Mutants of a 63-residue minibinder against prophage MuMc02 structural protein P5

The target was structural protein P5 of prophage MuMc02, from Methylococcus; the chain used may be one domain of it. The binder was a small helical protein of 63 residues. These were all computer predictions: the structures were modelled, the outcomes came from the model's own confidence in the interface, and nothing was measured. Whether any of these designs really binds is unknown.

Target sequence: MSFQKPRGLRNNNPGNLVYSPRNAWEGQVGHDGRFARFEQMEDGVRALGVTLLNYQRKRQLHTVRQIITRWAPPNENDTATYIRRVAAALDVGADDRIILSDRKTLTLLVWAISTHENGAMACERWLKHEDVEAGVDRALR
Starting binder sequence: MFKLKNLSKKDKKKLKEFKKLLKEFVKTKDDKILEKLYKISKEISGDSEDLMFFEFIFYLRNQ

Predicted starting complex, target first:
Amino acid sequence: MSFQKPRGLRNNNPGNLVYSPRNAWEGQVGHDGRFARFEQMEDGVRALGVTLLNYQRKRQLHTVRQIITRWAPPNENDTATYIRRVAAALDVGADDRIILSDRKTLTLLVWAISTHENGAMACERWLKHEDVEAGVDRALR
Amino acid sequence: MFKLKNLSKKDKKKLKEFKKLLKEFVKTKDDKILEKLYKISKEISGDSEDLMFFEFIFYLRNQ
């Protein structure tokens, strides 16, 4: 069975951000019927980073449990597995306070979400370190 | 909470095998090796993708 590039990475949207006609992200060039499509991978990483930062800045979500429950609600996701994976990836308890304006923390969260959404082998092959770093740095500006 | 913390001696051996097979898969791209990786992950964690997730994330953290 051949290994295919997943939808999120084909869209340059490693977080699988849902398209909204009300909001156009920097670098957004379209959609695939549901998910936003970006011109470059770092644009999609930036959009993911900004979304996560706004959870803390605007909605006062401080823990992996709170952030992931908002990001991937249980009505459409296995949120418990998602929380468990992300908390372990960041080496924190699910209810520990995290600070997403910390570059290392945001970078790991972006990798953990991208890897959960697209699969580890796909991210290893098609999600470049430099695109994640550039997108995270742009989100933090 | 991550559930690989208290591995049995048998599961520690399986994890060593997983890591060897992962290096071989990266080199060869052999789908039969990938199938073995998913099987070992399910045997240890109950989830066929957990070990791939964590081995990749831990690799990234150590760069």

The site on the target was mostly helical. One stretch ran from Thr81 to Ala89 and carried two neighbouring positive charges, Arg84 and Arg85, with Asp91 in the loop just beyond. A second ran from Leu108 to His129 and offered a mostly greasy surface, including Trp111, Ala112, Ala120 and Met121. The flexible start of the target, Met1 to Phe3, lay close by.

In the starting design, helix 3 of the binder did most of the work. Its Asp50 formed salt bridges with the target's Arg84 and Arg85, and Asp47, in the loop before that helix, formed another with Arg85. Binder residues Phe53, Phe54, Phe56, Ile57 and Leu60 covered the greasy surface, and Arg61 reached the target's Asp91, Leu108 and the backbone of Ala89. From helix 1, Phe25 touched Met121. This design was the first template.

The first mutant was K10Y/D50G. As far as binding the target goes, the pair was predicted to be strongly detrimental, and the template stayed. Lys10, on helix 1, had touched nothing steadily, whereas Asp50 had paired with the target's Arg84 and Arg85. The model found no placement it trusted for the mutant. Glycine has no side chain to carry a charge, which probably mattered, though the two mutations were not separated.

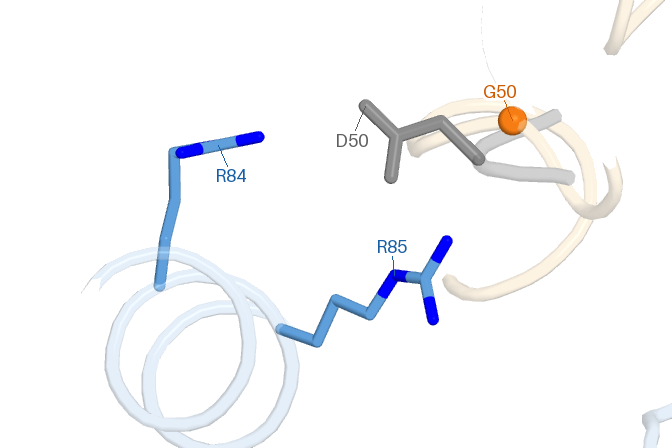
Close-up of D50G, with the old side chain in gray, the new one in orange and the target's Arg84 and Arg85 in blue. Dashes in these pictures mark polar contacts in a single prediction; the text goes by what most predictions agree on, which may be fewer bonds.

The next mutant carried R61Y alone, near the end of helix 3. In the event of this mutation, affinity for the target would probably decrease, and by a lot, so the template was kept. Arg61 had bridged to the target's Asp91, hydrogen-bonded to the backbone of Ala89 and lain against Leu108. With tyrosine the model settled on no reliable pose. A likely reason is that tyrosine, being neutral, could not replace the salt bridge to Asp91.

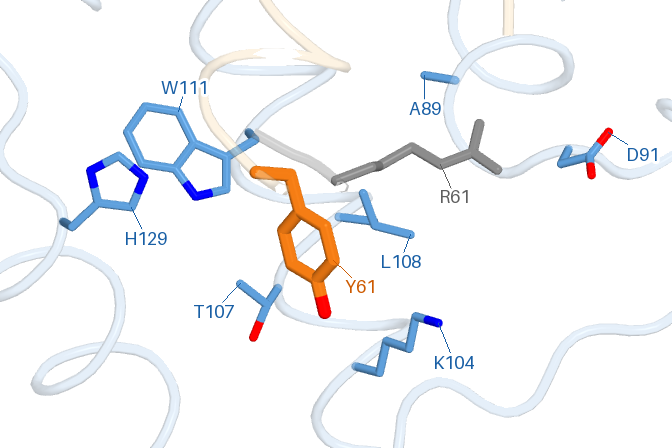
Close-up of R61Y, with the target's Ala89, Asp91, Lys104, Thr107, Leu108, Trp111 and His129.

K3W/K29T changed two loop lysines, neither of which had a steady contact. Predicted affinity of the binder for the target, with the template as reference, increased, and both mutations were carried forward. Trp3 still touched nothing on the target, but Thr29 now lay against the target's Phe3, as did the binder's Phe25. Met52 let go of Met121. Swapping a charged side chain for a small neutral one beside Phe3 may have helped, but Trp3 could have contributed in ways the contacts do not show.

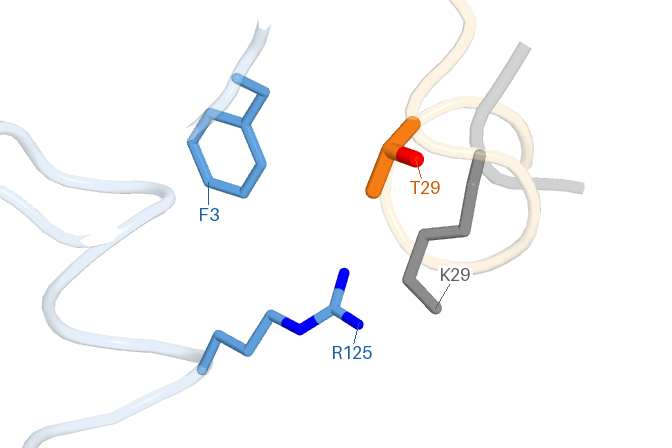
Close-up of K29T, with the target's Phe3 and Arg125.

K36E/D47V was made on the new template. With this pair, the overall complex was predicted to be much more loosely bound, and it was dropped. Residue 36, on helix 2, had no steady contact before or after. Val47 lost the salt bridge that Asp47 had made with the target's Arg85, as an uncharged side chain must. Elsewhere Asp31 picked up a salt bridge with Arg125, but Phe25 and Thr29 left Phe3, and Arg61 lost its bridge to Asp91. The loss at 47 is the likelier cause, though not isolated.

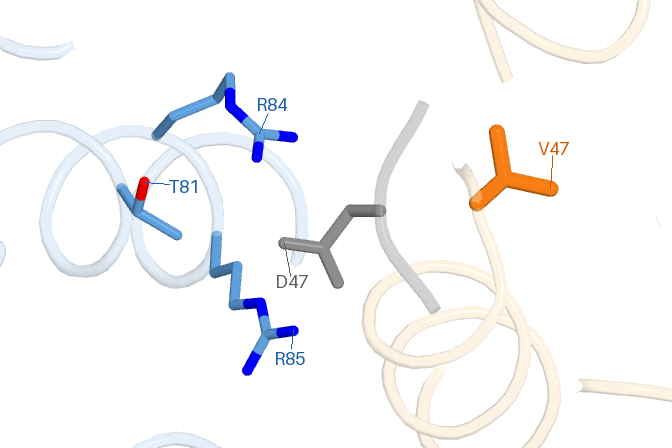
Close-up of D47V, with the target's Thr81, Arg84 and Arg85.

D50H/F54L altered two helix 3 positions facing the same target helix. With both installed, the binder was predicted to prove a far inferior one, and the template remained. His50 made only marginal contact with Arg85, where Asp50 had bridged both arginines. Leu54 just grazed Ala88, where Phe54 had covered Arg85 and Ala88. Histidine is at best a poor substitute for a negative charge and leucine is smaller than phenylalanine, so either change could have contributed.

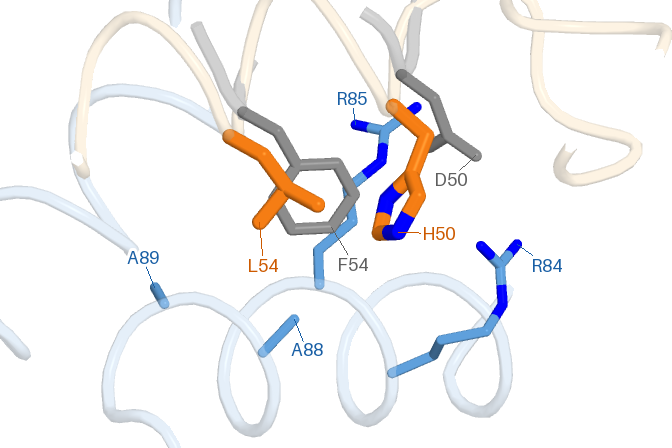
Close-up of F54L and D50H, with the target's Arg84, Arg85, Ala88 and Ala89.

E35R/D50E reversed a charge on helix 2 and lengthened an acid on helix 3. As far as binding the target goes, the pair was predicted to be beneficial, and both mutations joined the template. Glu50 kept the salt bridges with Arg84 and Arg85, its charge being the same as aspartate's. Arg35 came only to the edge of the target's Met1, where Glu35 had touched nothing steadily. These contacts explain little of the gain, and neither mutation can be given the credit.

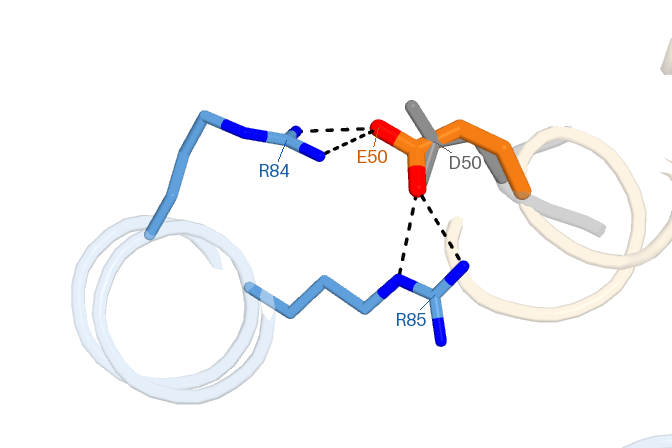
Close-up of D50E, with the target's Arg84 and Arg85.

E50S/F53L returned to helix 3. In the event of these mutations, affinity for the target would probably decrease greatly, and the template was unchanged. Glu50 had held Arg84 and Arg85, while Phe53 had lain against Arg85, Ala112, Thr115 and His116. The model gave no dependable pose for the mutant. Serine carries no charge to answer the arginines, and leucine fills less space than phenylalanine; which loss weighed more is unknown.

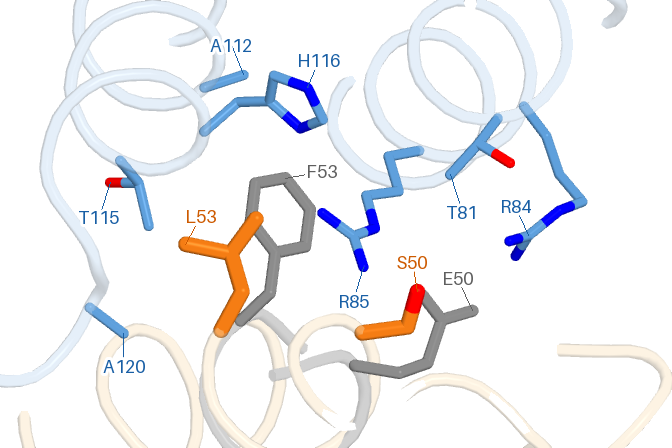
Close-up of F53L and E50S, the mutant laid onto the earlier design's pose, with the target's Thr81, Arg84, Arg85, Ala112, Thr115, His116 and Ala120.

R35Y was tested alone on helix 2. Predicted affinity of the binder for the target, with the template as reference, decreased markedly, and Arg35 was kept. The contact at 35 itself hardly differed: both side chains only brushed Met1. The changes came elsewhere. Leu22 left Met121, and Phe25 and Thr29 left Phe3, while Glu49 gained a hydrogen bond to the backbone of Ala120 and Met52 regained Met121. Why residue 35 should have such reach is not clear from the contacts.

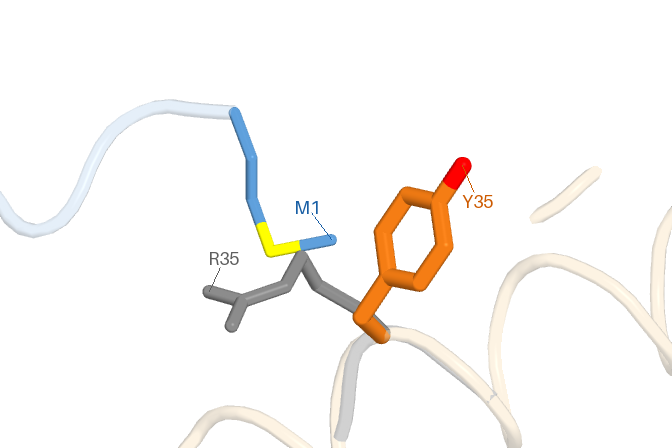
Close-up of R35Y, the old binder laid onto the new pose, with the target's Met1.

L34F, also on helix 2, was a single mutation. With it, the overall complex was predicted to be more tightly bound, and it entered the template. Leu34 had touched only the target's Phe3; Phe34 touched Met1, Ser2, Phe3 and Met121. Arg35 beside it now lay against Met1 and hydrogen-bonded to its backbone. The larger aromatic ring probably covered more of this greasy patch.

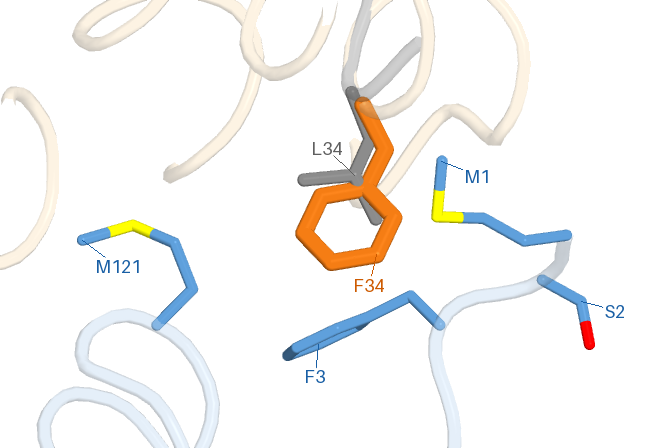
Close-up of L34F, with the target's Met1, Ser2, Phe3 and Met121.

L22F/E49D paired a larger side chain on helix 1 with a shorter acid on helix 3. With both installed, the binder was predicted to prove a far inferior one, and neither was kept. Leu22 had rested on the target's Met121, but Phe22 found no steady contact. Residue 49 stayed at the margin of Arg85 in both forms. Phe25 and Thr29 lost Phe3 and Phe34 lost Met1, despite new contacts with Glu124 and Arg125, including a salt bridge from Asp31. Phenylalanine may have been too bulky at 22, but the pair leaves that open.

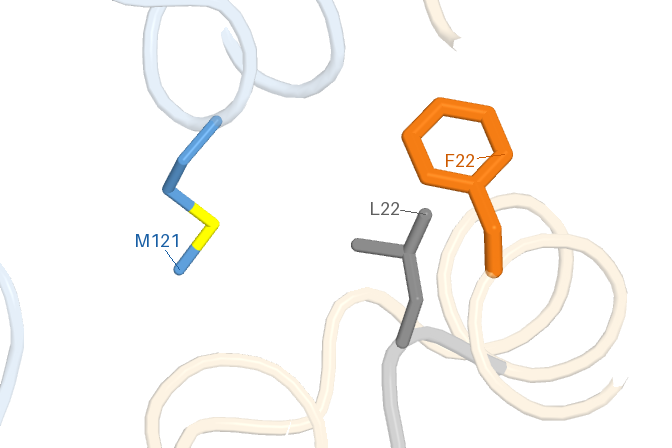
Close-up of L22F, with the target's Met121.

E50F/F53W put two aromatic residues on helix 3. As far as binding the target goes, the pair was predicted to be strongly detrimental, and the template held. Phe50 had no steady contact in place of two salt bridges. Trp53 kept Arg85 but lost Ala112, Thr115 and His116. Phe54 lost Arg85 and Ala88, and Arg61 lost its hydrogen bond to the Ala89 backbone. The missing negative charge at 50 is one probable reason; the bulk of tryptophan at 53 may be another.

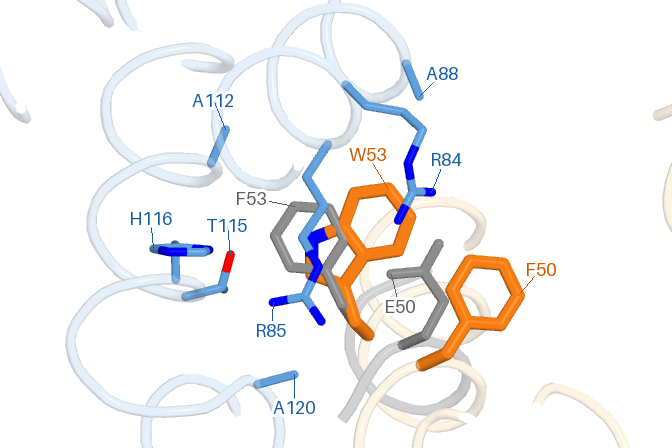
Close-up of F53W and E50F, with the target's Arg84, Arg85, Ala88, Ala112, Thr115, His116 and Ala120.

F25M stood alone on helix 1. In the event of this mutation, affinity for the target would probably decrease by a wide margin, so Phe25 stayed. It had lain against the target's Phe3 and Met121, and Met25 held neither. Leu22 also lost Met121, Thr29 lost Phe3 and Phe34 lost Met1. Methionine is greasy too, so the loss suggests that the aromatic ring itself was needed here.

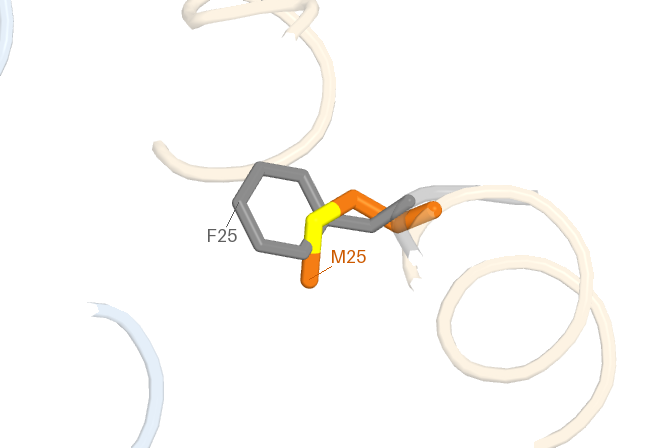
Close-up of F25M, the old binder laid onto the new pose, with no target residue near enough to be drawn.

E49Q/F56T changed two more positions on helix 3. Predicted affinity of the binder for the target, with the template as reference, decreased heavily, and the template stood. Gln49 gained contacts, lying on Gly119 and Met121 and hydrogen-bonding to the backbone of Ala120 and Met121. Thr56 kept Trp111 and hydrogen-bonded to Glu124, but gave up Thr115, Ala120 and Cys123. Threonine is small and polar, so it probably left a greasy surface poorly covered, and the gains at 49 did not make up for it.

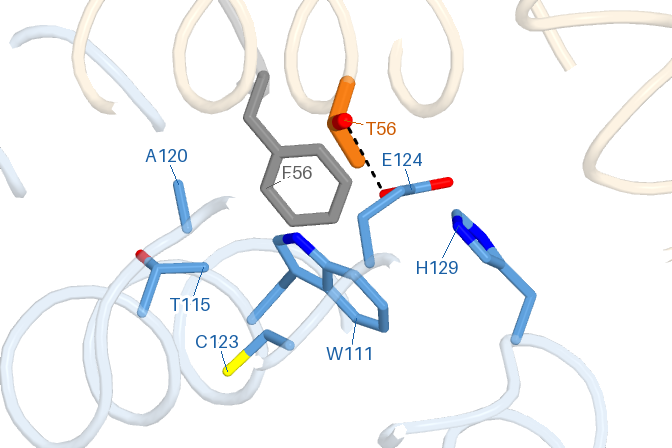
Close-up of F56T, with the target's Trp111, Thr115, Ala120, Cys123, Glu124 and His129.

D47V/F54L recombined two mutations seen earlier with other partners. With this pair, the overall complex was predicted to be much more loosely bound, and neither was adopted. Asp47 had bridged to the target's Arg85, and Phe54 had covered Arg85 and Ala88. No pose was reliable enough to show what replaced them. Losing a charge and an aromatic ring around the same arginine is a plausible cause, with the shares unknown.

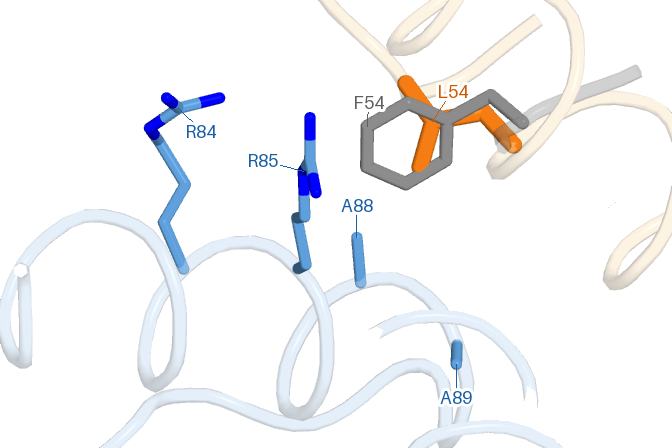
Close-up of F54L, with the target's Arg84, Arg85, Ala88 and Ala89.

D47Y/L60W made both side chains large and aromatic. With them installed, the binder was predicted to prove a far inferior one, and the template was retained. Asp47 had paired with Arg85, and Leu60, late in helix 3, had rested on Trp111. The model again lacked a trustworthy pose. Tyrosine has no negative charge for Arg85, and tryptophan may have been too large at 60, but the two were not tested apart.

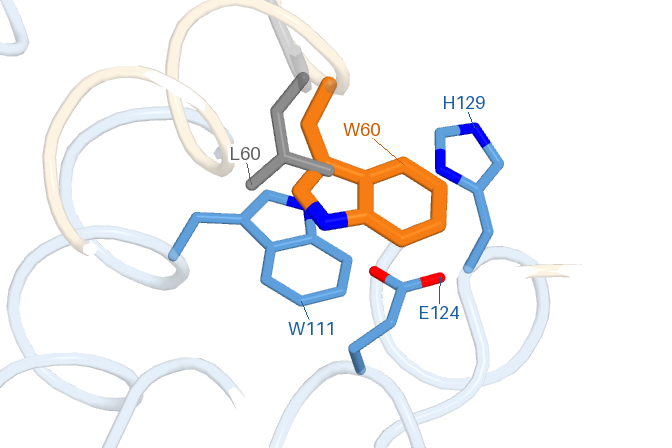
Close-up of L60W, with the target's Trp111, Glu124 and His129.

V26M/F53E changed helix 1 and helix 3. As far as binding the target goes, the pair was predicted to be severely detrimental, and it was set aside. Val26 had made only fringe contact with the target's Met121 and Glu124, whereas Phe53 had touched Arg85, Ala112, Thr115 and His116. No pose could be relied on. A charged glutamate probably suited the space filled by Phe53 badly, even with Arg85 nearby.

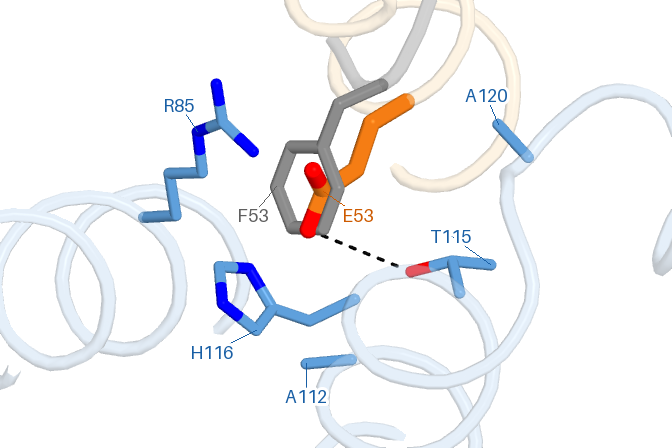
Close-up of F53E, with the target's Arg85, Ala112, Thr115, His116 and Ala120.

E49D/E50M altered neighbouring acids on helix 3. In the event of these mutations, affinity for the target would probably decrease substantially, and the template was left as it was. Asp49 stayed at the edge of Arg85, as Glu49 had. Met50 lay against Arg85 but, being uncharged, could not form the salt bridges with Arg84 and Arg85. Phe34 lost Ser2, Arg35 no longer lay against Met1, and Arg61 lost its hydrogen bond to the Ala88 backbone.

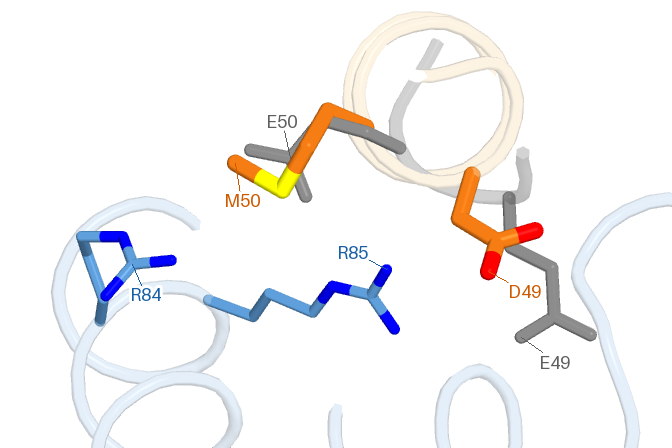
Close-up of E50M and E49D, with the target's Arg84 and Arg85.

The best design was therefore the template formed at L34F, which carried K3W, K29T, E35R, D50E and L34F. It was predicted to bind far better than the starting design, with a confidently modelled interface.

Final binder sequence: MFWLKNLSKKDKKKLKEFKKLLKEFVKTTDDKIFRKLYKISKEISGDSEELMFFEFIFYLRNQ

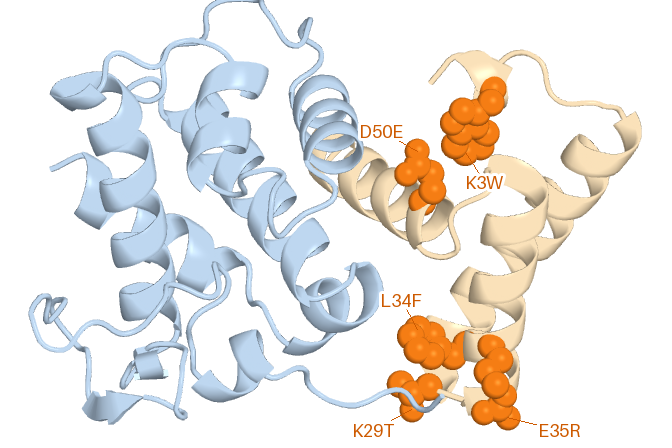
The whole final complex, target in pale blue and binder in pale orange, with the side chains that differ from the start as orange spheres.

Taken together, the predictions favor a binder that answers this target's charges and covers its greasy surfaces with side chains of the right size. Facing Arg84 and Arg85, position 50 wants an acid: aspartate and glutamate both served, while glycine, histidine, serine, phenylalanine and methionine all appeared in much weaker mutants. Position 47 also seems to want its aspartate, since valine and tyrosine fared badly. All those replacements came with a second mutation, so the pattern is stronger than any single case. At 61, arginine suits Asp91 and the nearby backbone, and the loss with tyrosine was isolated.

For the greasy surface, phenylalanine is favored at 25, where methionine failed alone, and at 34, where it improved on leucine alone. Phenylalanine also looks best at 53, 54 and 56, and leucine at 22 and 60, although these were tested only in pairs. Arginine at 35 was clearly preferred to tyrosine, for reasons the contacts leave obscure. Threonine at 29 and tryptophan at 3 arrived together, so their separate worth is unknown, as is the best choice at 49. What to avoid is removing the acids that face the arginines, neutralizing Arg61, or trimming, enlarging or charging the side chains that already fit the greasy surface.